# An antibody Fv against a large polyvalent protein associated domain

The most distinctive residue of this site is the target's N-terminal methionine, which meets both antibody chains. The target is a large polyvalent protein associated domain-containing protein from Pseudomonadota. None of these antibodies has been made or assayed, and all structures and binding effects are computed.

Target sequence: MSSIGIIFRENRQLKELPEDWIPTPLGTRQKVCEIVGDIMRTVPSGRLALTVTVEGEDESLDPRTISVSGVWGDAEMMVIRALCLAFDGRFYDAETAEFIEL

Starting Fv: VH: EVQLVQSGAEVKKPGESLKISCKGSGYTFTDFDVGWVRQMPGKGLEWMGDINLIFDYTTYSEKFKVQVTISADKSISTAYLQWSSLKASDTAMYYCARGYDDENGNIYNVFGYWGQGTLVTVSS VL: DIVMTQTPLSLSVTPGQPASISCRSSQSQLSKIFAGFIHWYLQKPGQSPQLLIYKYENRASGVPDRFSGSGSGTDFTLKISRVEAEDVGVYYCSQYLKNPATFGQGTKVEIK

Co-folded model of the target and the binder:
Amino acid sequence: MSSIGIIFRENRQLKELPEDWIPTPLGTRQKVCEIVGDIMRTVPSGRLALTVTVEGEDESLDPRTISVSGVWGDAEMMVIRALCLAFDGRFYDAETAEFIEL
Amino acid sequence: EVQLVQSGAEVKKPGESLKISCKGSGYTFTDFDVGWVRQMPGKGLEWMGDINLIFDYTTYSEKFKVQVTISADKSISTAYLQWSSLKASDTAMYYCARGYDDENGNIYNVFGYWGQGTLVTVSS
Amino acid sequence: DIVMTQTPLSLSVTPGQPASISCRSSQSQLSKIFAGFIHWYLQKPGQSPQLLIYKYENRASGVPDRFSGSGSGTDFTLKISRVEAEDVGVYYCSQYLKNPATFGQGTKVEIK
């Protein structure tokens, strides 16, 4: 199974976050999906070993996280960096339980 | 109709090798990861690992990664779980499982469809 | 490893009565995000597991509406509004965010 990572806005260290903390919205769902789609369309001709999901079950609410699953190779990391830059977000790797510096 | 059909029960001795199979049908085999789950007699479920069938990479639980090999043959829509040297403690039921897809075609990393299980008994 | 702790481990229910099974995650950091990776399975006697609830609250296709899932923080609950004879088996919660994916110990539901 693929590694899982999560992109969200947060400038604090993980240990500073309260248990009930939630990240701030990334933007409207329409804008977030458009930005993600634009970035995914810039992928080179090869197939990317990533699945990218704009999270949020209630489509009337602004999404707060983007989840990724797959392999963190060079091409995949380029996409992850682009997503982080577009949303002023950081990349949390569930395997290491830390932010990955981009 | 989505089906995962596993190979039949096995009775083996310690030190023997074994390869069990899981054949998927009723869907595009390479669209979904295949995972393997162990259930020791009278015990709960333990995730062993998965294989991604687009890029052929495997991910293992650290507990199992030196004990088993997960592989697949895409040409016959079949995933495998393999031991090079069985131990008595490998006696268990082994399930393969596939990801879940909703009515809209969204795919989730959760075991939506399961094989019938393969009972492996390892005894002297 | 993320530990999923189920309570109770065994439950004896009169048909038609409600049942409630709790699952607690050892993953307290980012718990609101983590909830989206919590799932519930049922293993009926002599059968393979089957998916009941994915992403803590969503019923899988074909699952009766007497089953519901909810979560708050690190605590997750599966409820059966009226237990039927066919609901007998072992219920597992699980997480698949961090390798290794892990299951709770299981809750055996029996009819009294």
């Amino acid at each position: 199974m693929s590694s899982i990572g999560i992109i969200f806005r947060e400038n604090r260290q993980l240990k500073e976050l309260p248990e009930d903390w939630i990240p701030t919205p990334l933007g409207t769902r329409q804008k977030v999906c458009e930005i993600v789609g634009d970035i995914m369309r810039t992928v080179p001709s090869g197939r990317l070993a990533l699945t990218v999901t704009v999270e949020g079950e209630d489509e009337s609410l602004d999404p707060r996280t983007i989840s990724v699953s797959g392999v963190w190779g060079d091409a995949e990391m380029m996409v992850i960096r682009a997503l982080c830059l577009a949303f002023d977000g950081r990349f949390y790797d569930a395997e290491t339980a830390e932010f990955i510096e981009l | 109709e989505v089906q995962l059909v596993q190979s039949g029960a096995e009775v083996k001795k310690p030190g023997e090798s074994l390869k069990i199979s899981c054949k998927g049908s009723g869907y595009t085999f390479t669209d979904f990861d295949v995972g393997w789950v162990r259930q020791m007699p009278g015990k709960g479920l333990e995730w062993m690992g998965d294989i991604n069938l687009i890029f052929d990479y495997t991910t293992y639980s650290e507990k199992f990664k030196v004990q088993v090999t997960i592989s697949a043959d895409k040409s016959i829509s079949t995933a495998y779980l393999q031991w090079s040297s069985l131990k008595a403690s490998d006696t268990a039921m082994y399930y393969c499982a596939r990801g879940y897809d909703d009515e809209n075609g969204n795919i989730y990393n959760v075991f939506g469809y399961w094989g019938q299980g393969t009972l492996v008994t390892v005894s002297s | 490893d993320i530990v999923m702790t189920q309570t109770p481990l065994s439950l004896s229910v009169t048909p038609g009565q409600p049942a409630s099974i709790s699952c607690r995650s050892s993953q307290s950091q980012l718990s609101k995000i983590f909830a989206g990776f919590i799932h519930w399975y049922l293993q009926k006697p002599g059968q393979s597991p089957q998916l009941l609830i994915y992403k803590y609250e969503n019923r899988a296709s074909g699952v009766p509406d007497r089953f519901s899932g909810s979560g708050s923080g690190t605590d997750f609950t599966l409820k059966i509004s009226r237990v039927e004879a066919e609901d007998v088996g072992v219920y597992y919660c699980s997480q698949y965010l961090k390798n290794p994916a892990t299951f709770g110990q299981g809750t055996k539901v029996e009819i009294k």

Antibody residues carry the prefix HC (heavy chain) or LC (light chain) and are numbered sequentially along each chain. Unprefixed residues belong to the target. Initially, CDR-H2 lies along the Arg47 to Ala49 loop, CDR-L1 covers a hydrophobic patch around Phe8 and Trp21, and CDR-L2 faces Glu55 and Glu57. Each variant is built on, and compared with, the best design so far.

## The N-terminus and the Arg47 loop

HC Asp33Val with LC Asn99Asp weakens predicted affinity for the target. In the starting design, HC Asp33 rests against Met1 and LC Asn99 grazes Glu95. The variant cannot be placed reliably. Removing an acid near the N-terminus or adding one beside Glu95 could each be responsible.

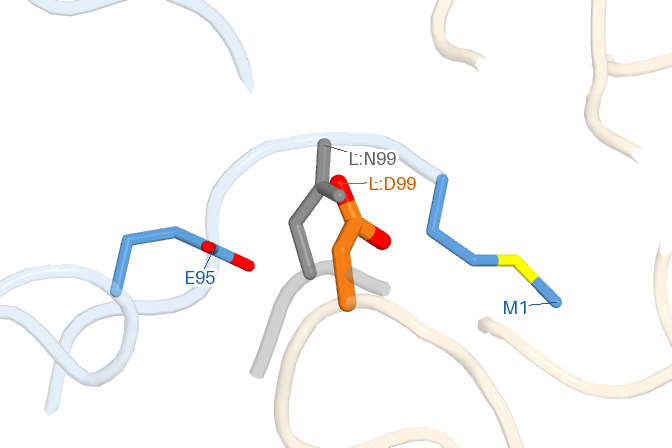
LC Asn99Asp is shown with the old side chain in gray, the new one in orange, and target Met1 and Glu95 in blue. Throughout, dashed lines are the polar contacts of just the one model drawn; the text goes by what most predictions agree on, which may be fewer bonds.

For HC Phe55Val with LC Ser31Thr, computed affinity shows little departure from the starting design, which is retained. The phenylalanine spans Arg47, Leu48 and Ala49, whereas valine touches Ala49 and Val71, apparently an even trade. Threonine preserves the serine's hydroxyl and its hydrogen bond to the Glu19 backbone.

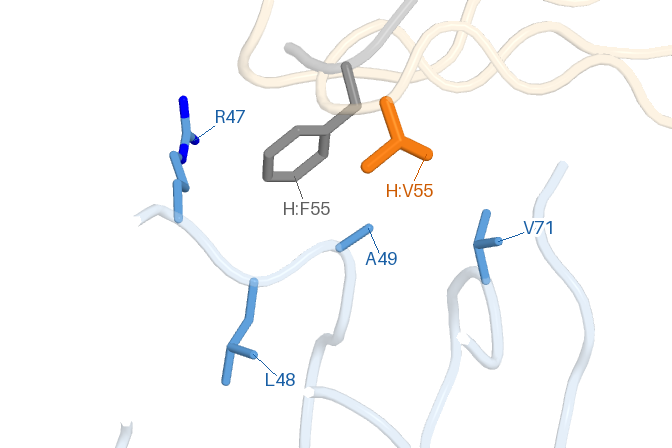
HC Phe55Val is shown with target Arg47, Leu48, Ala49 and Val71.

With HC Phe55Trp, LC Leu30Trp, LC Lys55Thr and LC Tyr56Leu, the complex is predicted to weaken greatly, and no dependable binding geometry emerges. LC Leu30 normally sits among Phe8, Leu14, Trp21 and Tyr92, where tryptophan may be too bulky, and threonine cannot reproduce the salt bridge from LC Lys55 to Glu55. The other mutations affect packing on the Arg47 loop and a glancing contact with Glu57, so no single cause can be assigned.

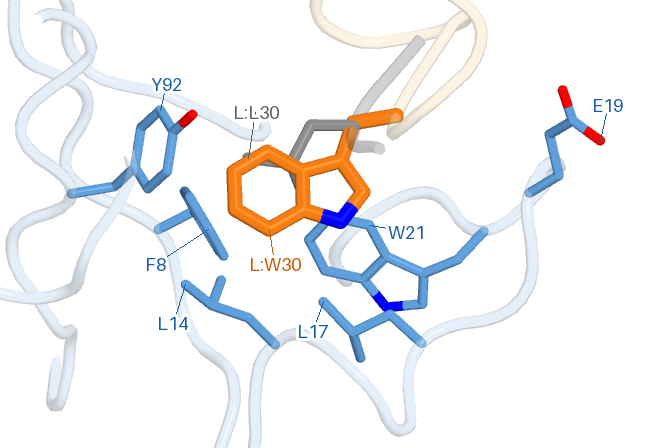
LC Leu30Trp is shown among target Phe8, Leu14, Trp21 and Tyr92.

HC Phe55Lys alone greatly improves predicted affinity and is carried forward. Lysine gives up the ring's contacts with Arg47 and Leu48, lies along Ala49 and Val71, and forms a salt bridge with Glu76. Nearby, HC Asp31 pairs with Arg47, HC Asn52 meets Val71 and HC Ile54 reaches Leu48, although HC Tyr57 leaves Ser2. The earlier valine also touches Ala49 and Val71 without evident benefit, which suggests that the advantage lies in lysine's reach and charge.

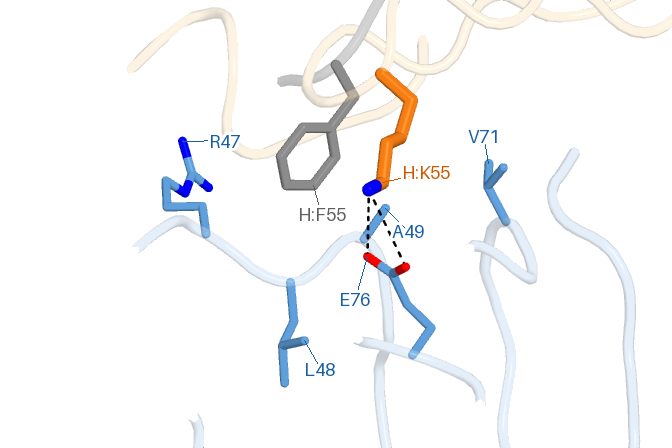
HC Phe55Lys is shown with target Arg47, Ala49, Val71 and Glu76.

## The hydrophobic patch and the heavy-chain rim

LC Ile33Leu with LC Phe37Tyr brings a decline in computed affinity from the best design so far. Leucine keeps the isoleucine's contacts with Phe8 and Trp21 but loses Ile6, Pro23 and Thr65. The tyrosine stays on Ile4 and exchanges contact with Ile6 for a hydrogen bond to Ser67. That bond seems insufficient to repay the lost packing.

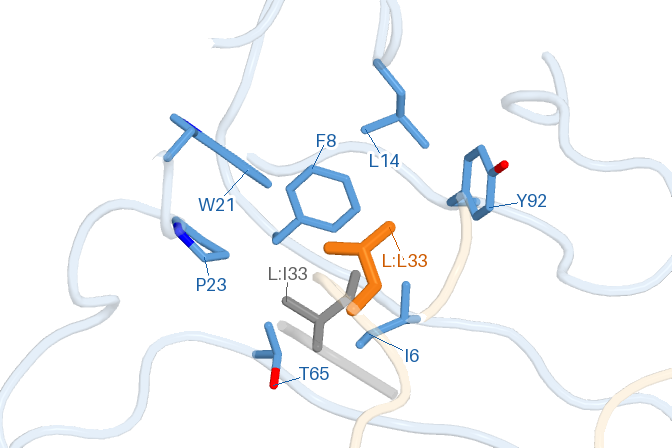
LC Ile33Leu is shown among target Ile6, Phe8, Trp21, Pro23 and Thr65.

With HC Thr30Asp, the modelled complex stays about as stable as before, and the mutation is not kept. Threonine hydrogen-bonds to Arg47, whereas aspartate only brushes it. A complementary charge does not guarantee a salt bridge, though general attraction may offset the lost bond.

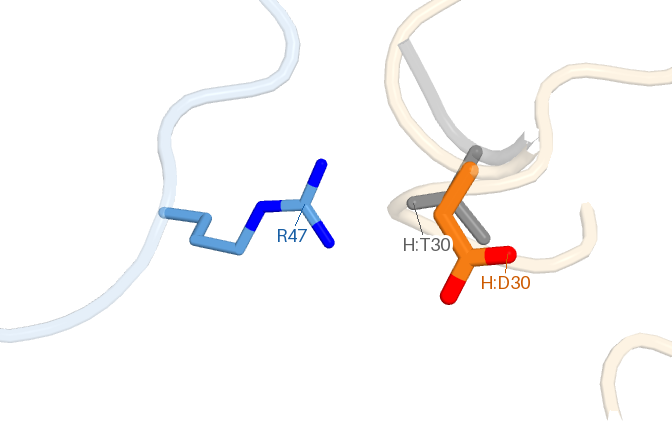
HC Thr30Asp is shown beside target Arg47.

HC Ile54Gly with LC Asn99Ile sharply weakens predicted affinity and leaves the binding mode uncertain. Glycine removes the side chain that covers Arg47, Leu48 and Ala49, and may loosen CDR-H2. LC Asn99 has a backbone hydrogen bond to Glu95, and this polar setting may suit isoleucine poorly.

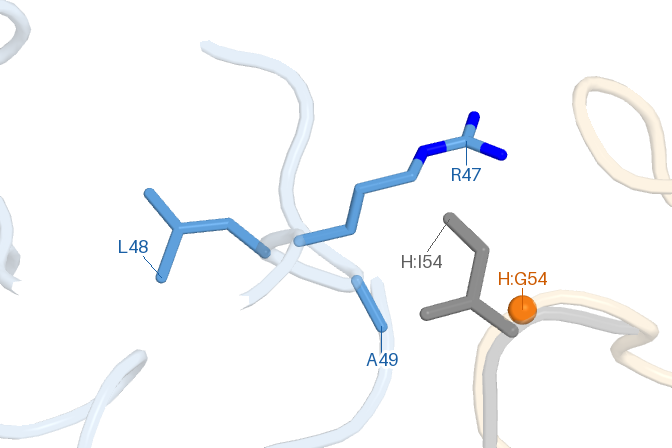
HC Ile54Gly is laid onto the earlier design's pose, beside target Arg47, Leu48 and Ala49.

## Ser2, Ala94 and the acidic edge

For HC Asp33Lys, HC Tyr57Arg, HC Asn109Ser and LC Leu97Ser together, computed affinity falls far below the best design so far. Beforehand, HC Asp33 and HC Asn109 hydrogen-bond to Ser2, HC Tyr57 covers Val71, and LC Leu97 touches Ile4 and Ala94. The variant has no trustworthy pose, but added positive charge near the N-terminus and reduced hydrophobic surface are both plausible costs.

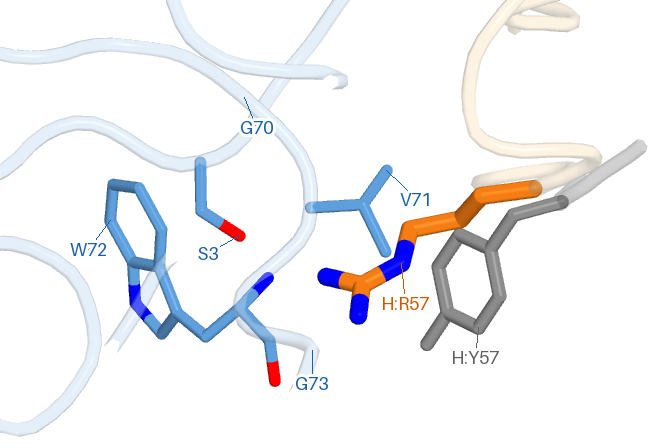
HC Tyr57Arg is laid onto the earlier design's pose, near target Ser3, Val71 and Trp72.

Owing to HC Ile54Tyr, HC Lys55Asn, LC Leu97Phe and LC Lys98Arg, the complex is expected to weaken. Tyrosine contacts Gly46 in place of Arg47 to Ala49, asparagine forfeits the Glu76 salt bridge, and HC Asp31 parts from Arg47. On the light chain, phenylalanine adds contacts with Ile6 and Tyr92, while arginine keeps Ala94 and Glu95. The heavy-chain losses appear to outweigh the extra packing.

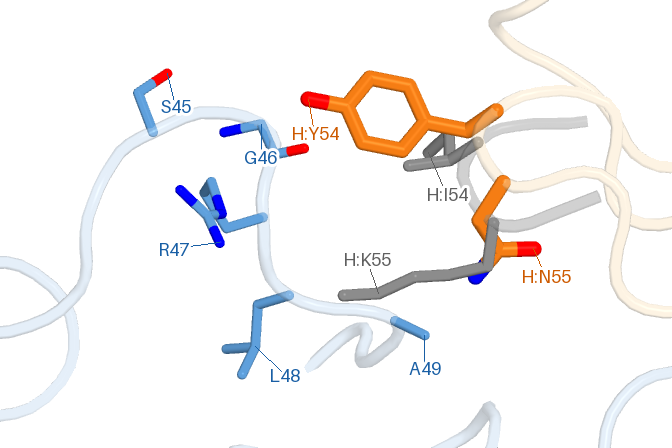
HC Ile54Tyr and HC Lys55Asn are shown along target Ser45 to Ala49, with the old binder laid onto the new pose.

LC Lys55His greatly weakens predicted affinity. Lysine forms a salt bridge with Glu55, which the shorter, mostly neutral histidine scarcely reaches. Other contacts also lapse, including HC Asp31 with Arg47 and LC Ile33 with Thr65. Since this is the only mutation, the ion pair probably helps to seat the whole Fv.

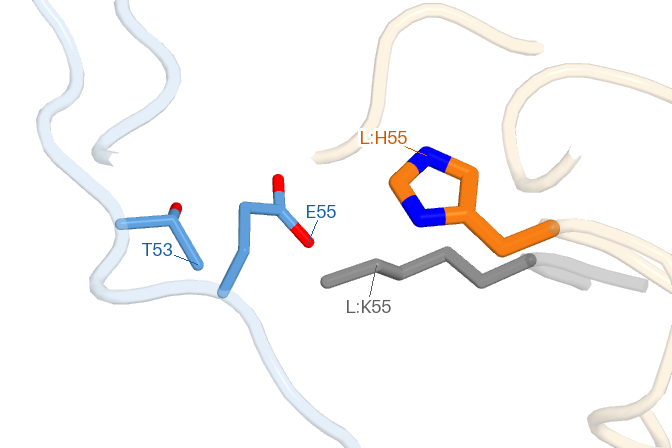
LC Lys55His is shown with target Thr53 and Glu55.

HC Asn109Phe, LC Phe34Gly, LC Glu57Lys and LC Asn99Asp together give a steep decline in computed affinity. The new phenylalanine lies along Met1 to Ile4 but lacks the asparagine's hydrogen bond to the Ser2 backbone. Glycine largely vacates Ile6 and Tyr92. Lysine removes a like-charge contact with Glu57 without finding a steady partner, and aspartate shifts a backbone hydrogen bond from Glu95 to Ala94. These contributions cannot be separated.

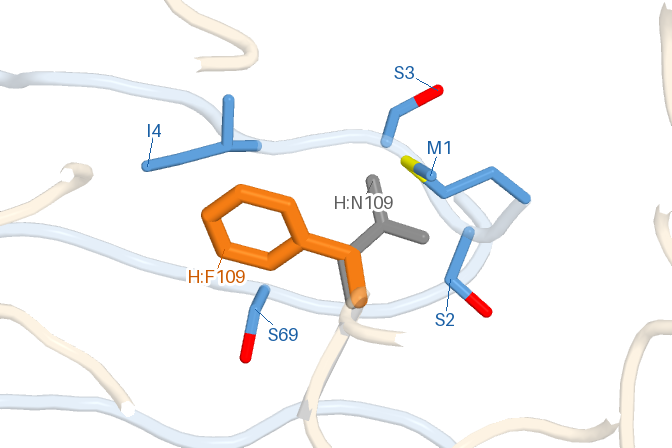
HC Asn109Phe is shown along target Met1 to Ile4, with the old binder laid onto the new pose.

With HC Asp33Lys alone, the complex is predicted to weaken greatly. Aspartate hydrogen-bonds to Ser2, while the lysine variant finds no reliable placement. This mutation is therefore enough to cause a large loss without its earlier companions. Together with the valine-containing variant, it suggests a need for a short, acidic hydrogen-bond acceptor here.

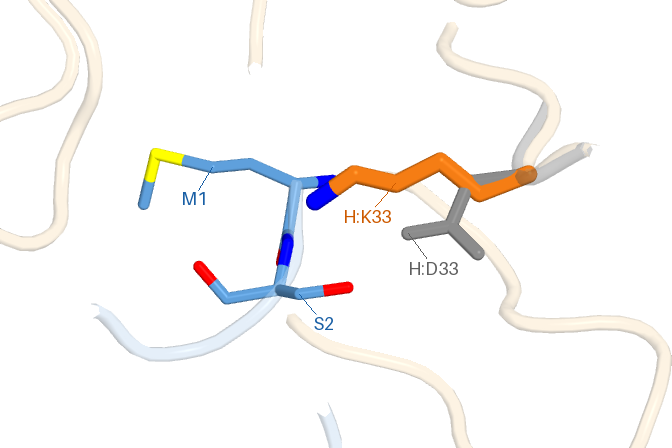
HC Asp33Lys is laid onto the earlier design's pose, beside target Met1 and Ser2.

## The surfaces around Val71 and Tyr92

HC Asn52Thr, LC Gln29Met, LC Phe34Met and LC Leu97Tyr sharply reduce predicted affinity. Threonine retains Val71, tyrosine retains Ile4 and Ala94, and LC position 29 remains peripheral. LC Met34 only skims Tyr92 and Ala94, in place of the ring's packing against Ile6 and Tyr92. HC Ile54 also loses Leu48, and LC Lys98 leaves Ala94 and Glu95. These scattered changes only partly explain so large a decline.

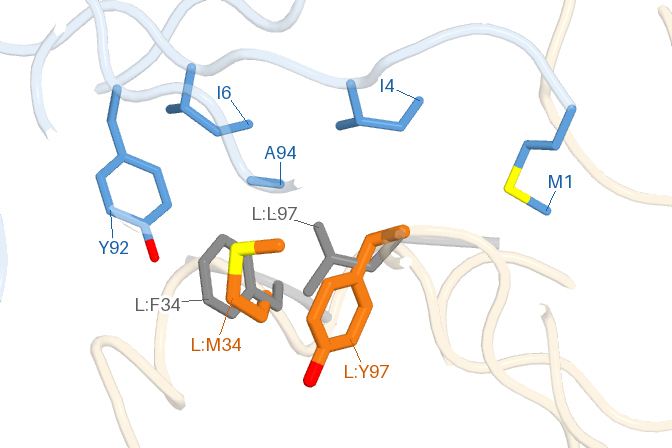
LC Leu97Tyr and LC Phe34Met are shown with target Ile4, Ile6, Tyr92 and Ala94.

For HC Asn52Tyr, computed affinity declines from the best design so far. Tyrosine keeps the asparagine's contact with Val71 and adds Ala49. However, HC Ile54 loses Leu48, HC Lys55 loses Val71, and the salt bridge from HC Asp31 to Arg47 breaks. The ring seems to gain its surface by displacing its neighbors.

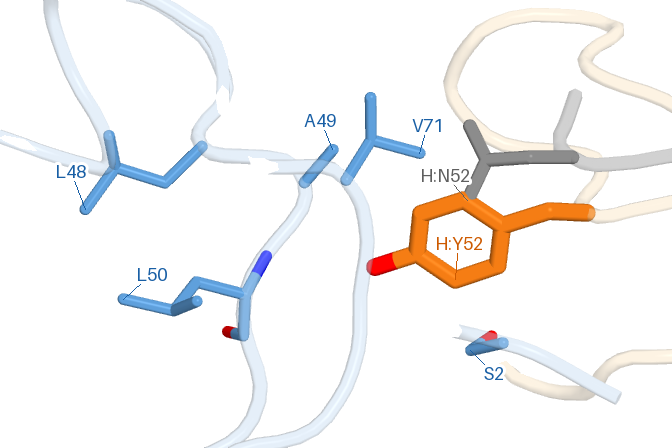
HC Asn52Tyr is shown with target Leu48, Ala49 and Val71.

Owing to LC Phe34Asp, the modelled complex weakens. Aspartate hardly engages Ile6 and Tyr92, against which phenylalanine packs, and LC Phe37 also loses Ile6. A short, charged group that is costly to strip of water is probably a poor match for this nonpolar surface.

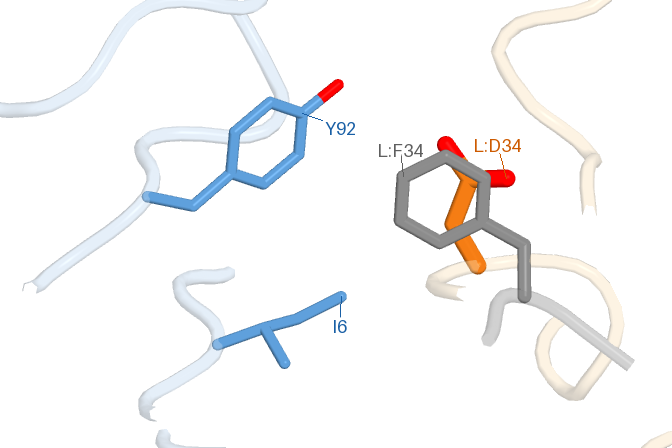
LC Phe34Asp is shown with target Ile6 and Tyr92.

LC Phe34Leu with LC Glu57Arg improves predicted affinity, and both mutations are carried forward. Leucine preserves the packing against Ile6 and Tyr92, while arginine turns a like-charge approach to target Glu57 into a salt bridge. LC Gln29 gains a hydrogen bond to Tyr92, although LC Ile33 loses Ile6 and Trp21. Charge reversal is a plausible explanation, but neither mutation is examined alone.

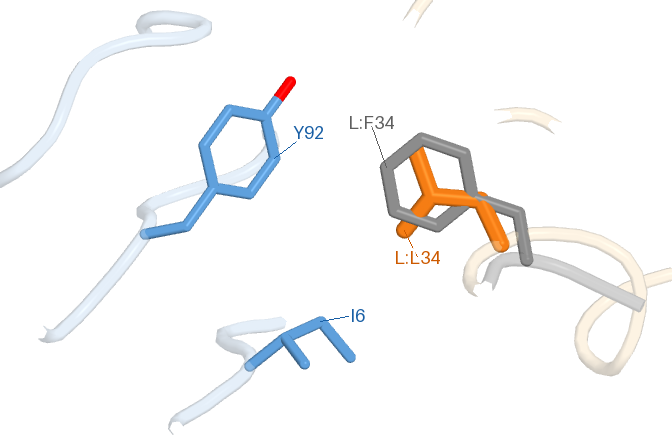
LC Phe34Leu is shown beside target Ile6 and Tyr92.

HC Gly99Val, LC Leu34Phe, LC Gly36Ser and LC Tyr96Thr bring a computed improvement over the best design so far, and all are kept. Neither glycine has a steady target contact, whereas serine hydrogen-bonds to Glu55 and valine just reaches Met1. Threonine maintains the tyrosine's contact with Met1, and the restored phenylalanine, like leucine, covers Ile6 and Tyr92. LC Ile33 regains Ile6 and Trp21, while LC Arg57 still touches Glu57 but loses its salt bridge. The gain belongs to the combination.

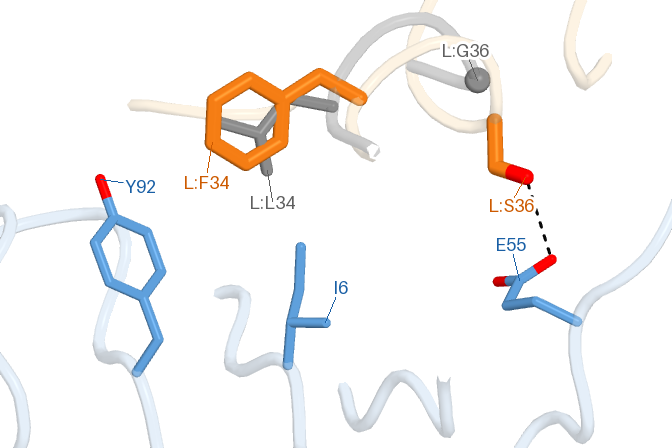
LC Leu34Phe and LC Gly36Ser are shown with target Ile6, Glu55 and Tyr92.

With LC Phe34Trp, the complex is expected to weaken, so phenylalanine stays. Both rings lie against Ile6 and Tyr92, and the contacts do not explain the difference. The larger indole may simply fit less comfortably.

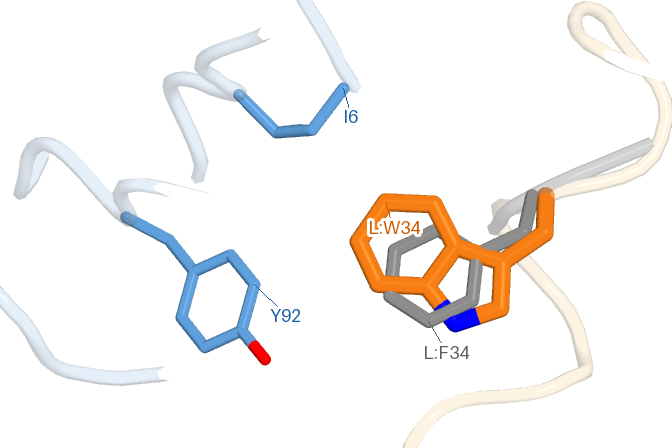
LC Phe34Trp is shown against target Ile6 and Tyr92.

## The interface as a whole

The best design overall combines HC Phe55Lys, HC Gly99Val, LC Gly36Ser, LC Glu57Arg and LC Tyr96Thr. Its interface is modelled with confidence, and its predicted binding is far better than that of the starting Fv.

Final Fv: VH: EVQLVQSGAEVKKPGESLKISCKGSGYTFTDFDVGWVRQMPGKGLEWMGDINLIKDYTTYSEKFKVQVTISADKSISTAYLQWSSLKASDTAMYYCARVYDDENGNIYNVFGYWGQGTLVTVSS VL: DIVMTQTPLSLSVTPGQPASISCRSSQSQLSKIFASFIHWYLQKPGQSPQLLIYKYRNRASGVPDRFSGSGSGTDFTLKISRVEAEDVGVYYCSQTLKNPATFGQGTKVEIK

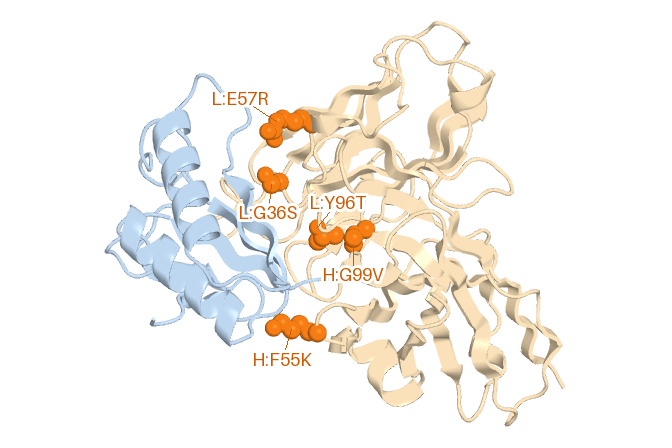
The whole final complex is shown with the target in pale blue, the binder in pale orange, and side chains that differ from the start as orange spheres.

The predictions favor long, positively charged side chains opposite the target's glutamates. Single mutations support HC Lys55 against Glu76 and LC Lys55 against Glu55. LC Arg57 facing Glu57, and the hydroxyl of LC Ser36 beside Glu55, are supported only in combinations. At the N-terminus, the models favor short polar partners for Ser2, clearly HC Asp33 and more tentatively HC Asn109, while HC Trp47 and HC Phe111 pack against Met1.

On the nonpolar surfaces, fit appears to matter more than bulk. The favored arrangement keeps HC Ile54 on the Arg47 loop, LC Leu30 and LC Ile33 around Trp21, and LC Leu97 against Ile4 and Ala94, although none is varied alone. Phenylalanine or leucine suits LC position 34, over Ile6 and Tyr92. The predictions argue against aspartate or tryptophan there, tyrosine at HC position 52, lysine at HC position 33, and any gain in packing that sacrifices the salt bridges to Glu55 or Glu76.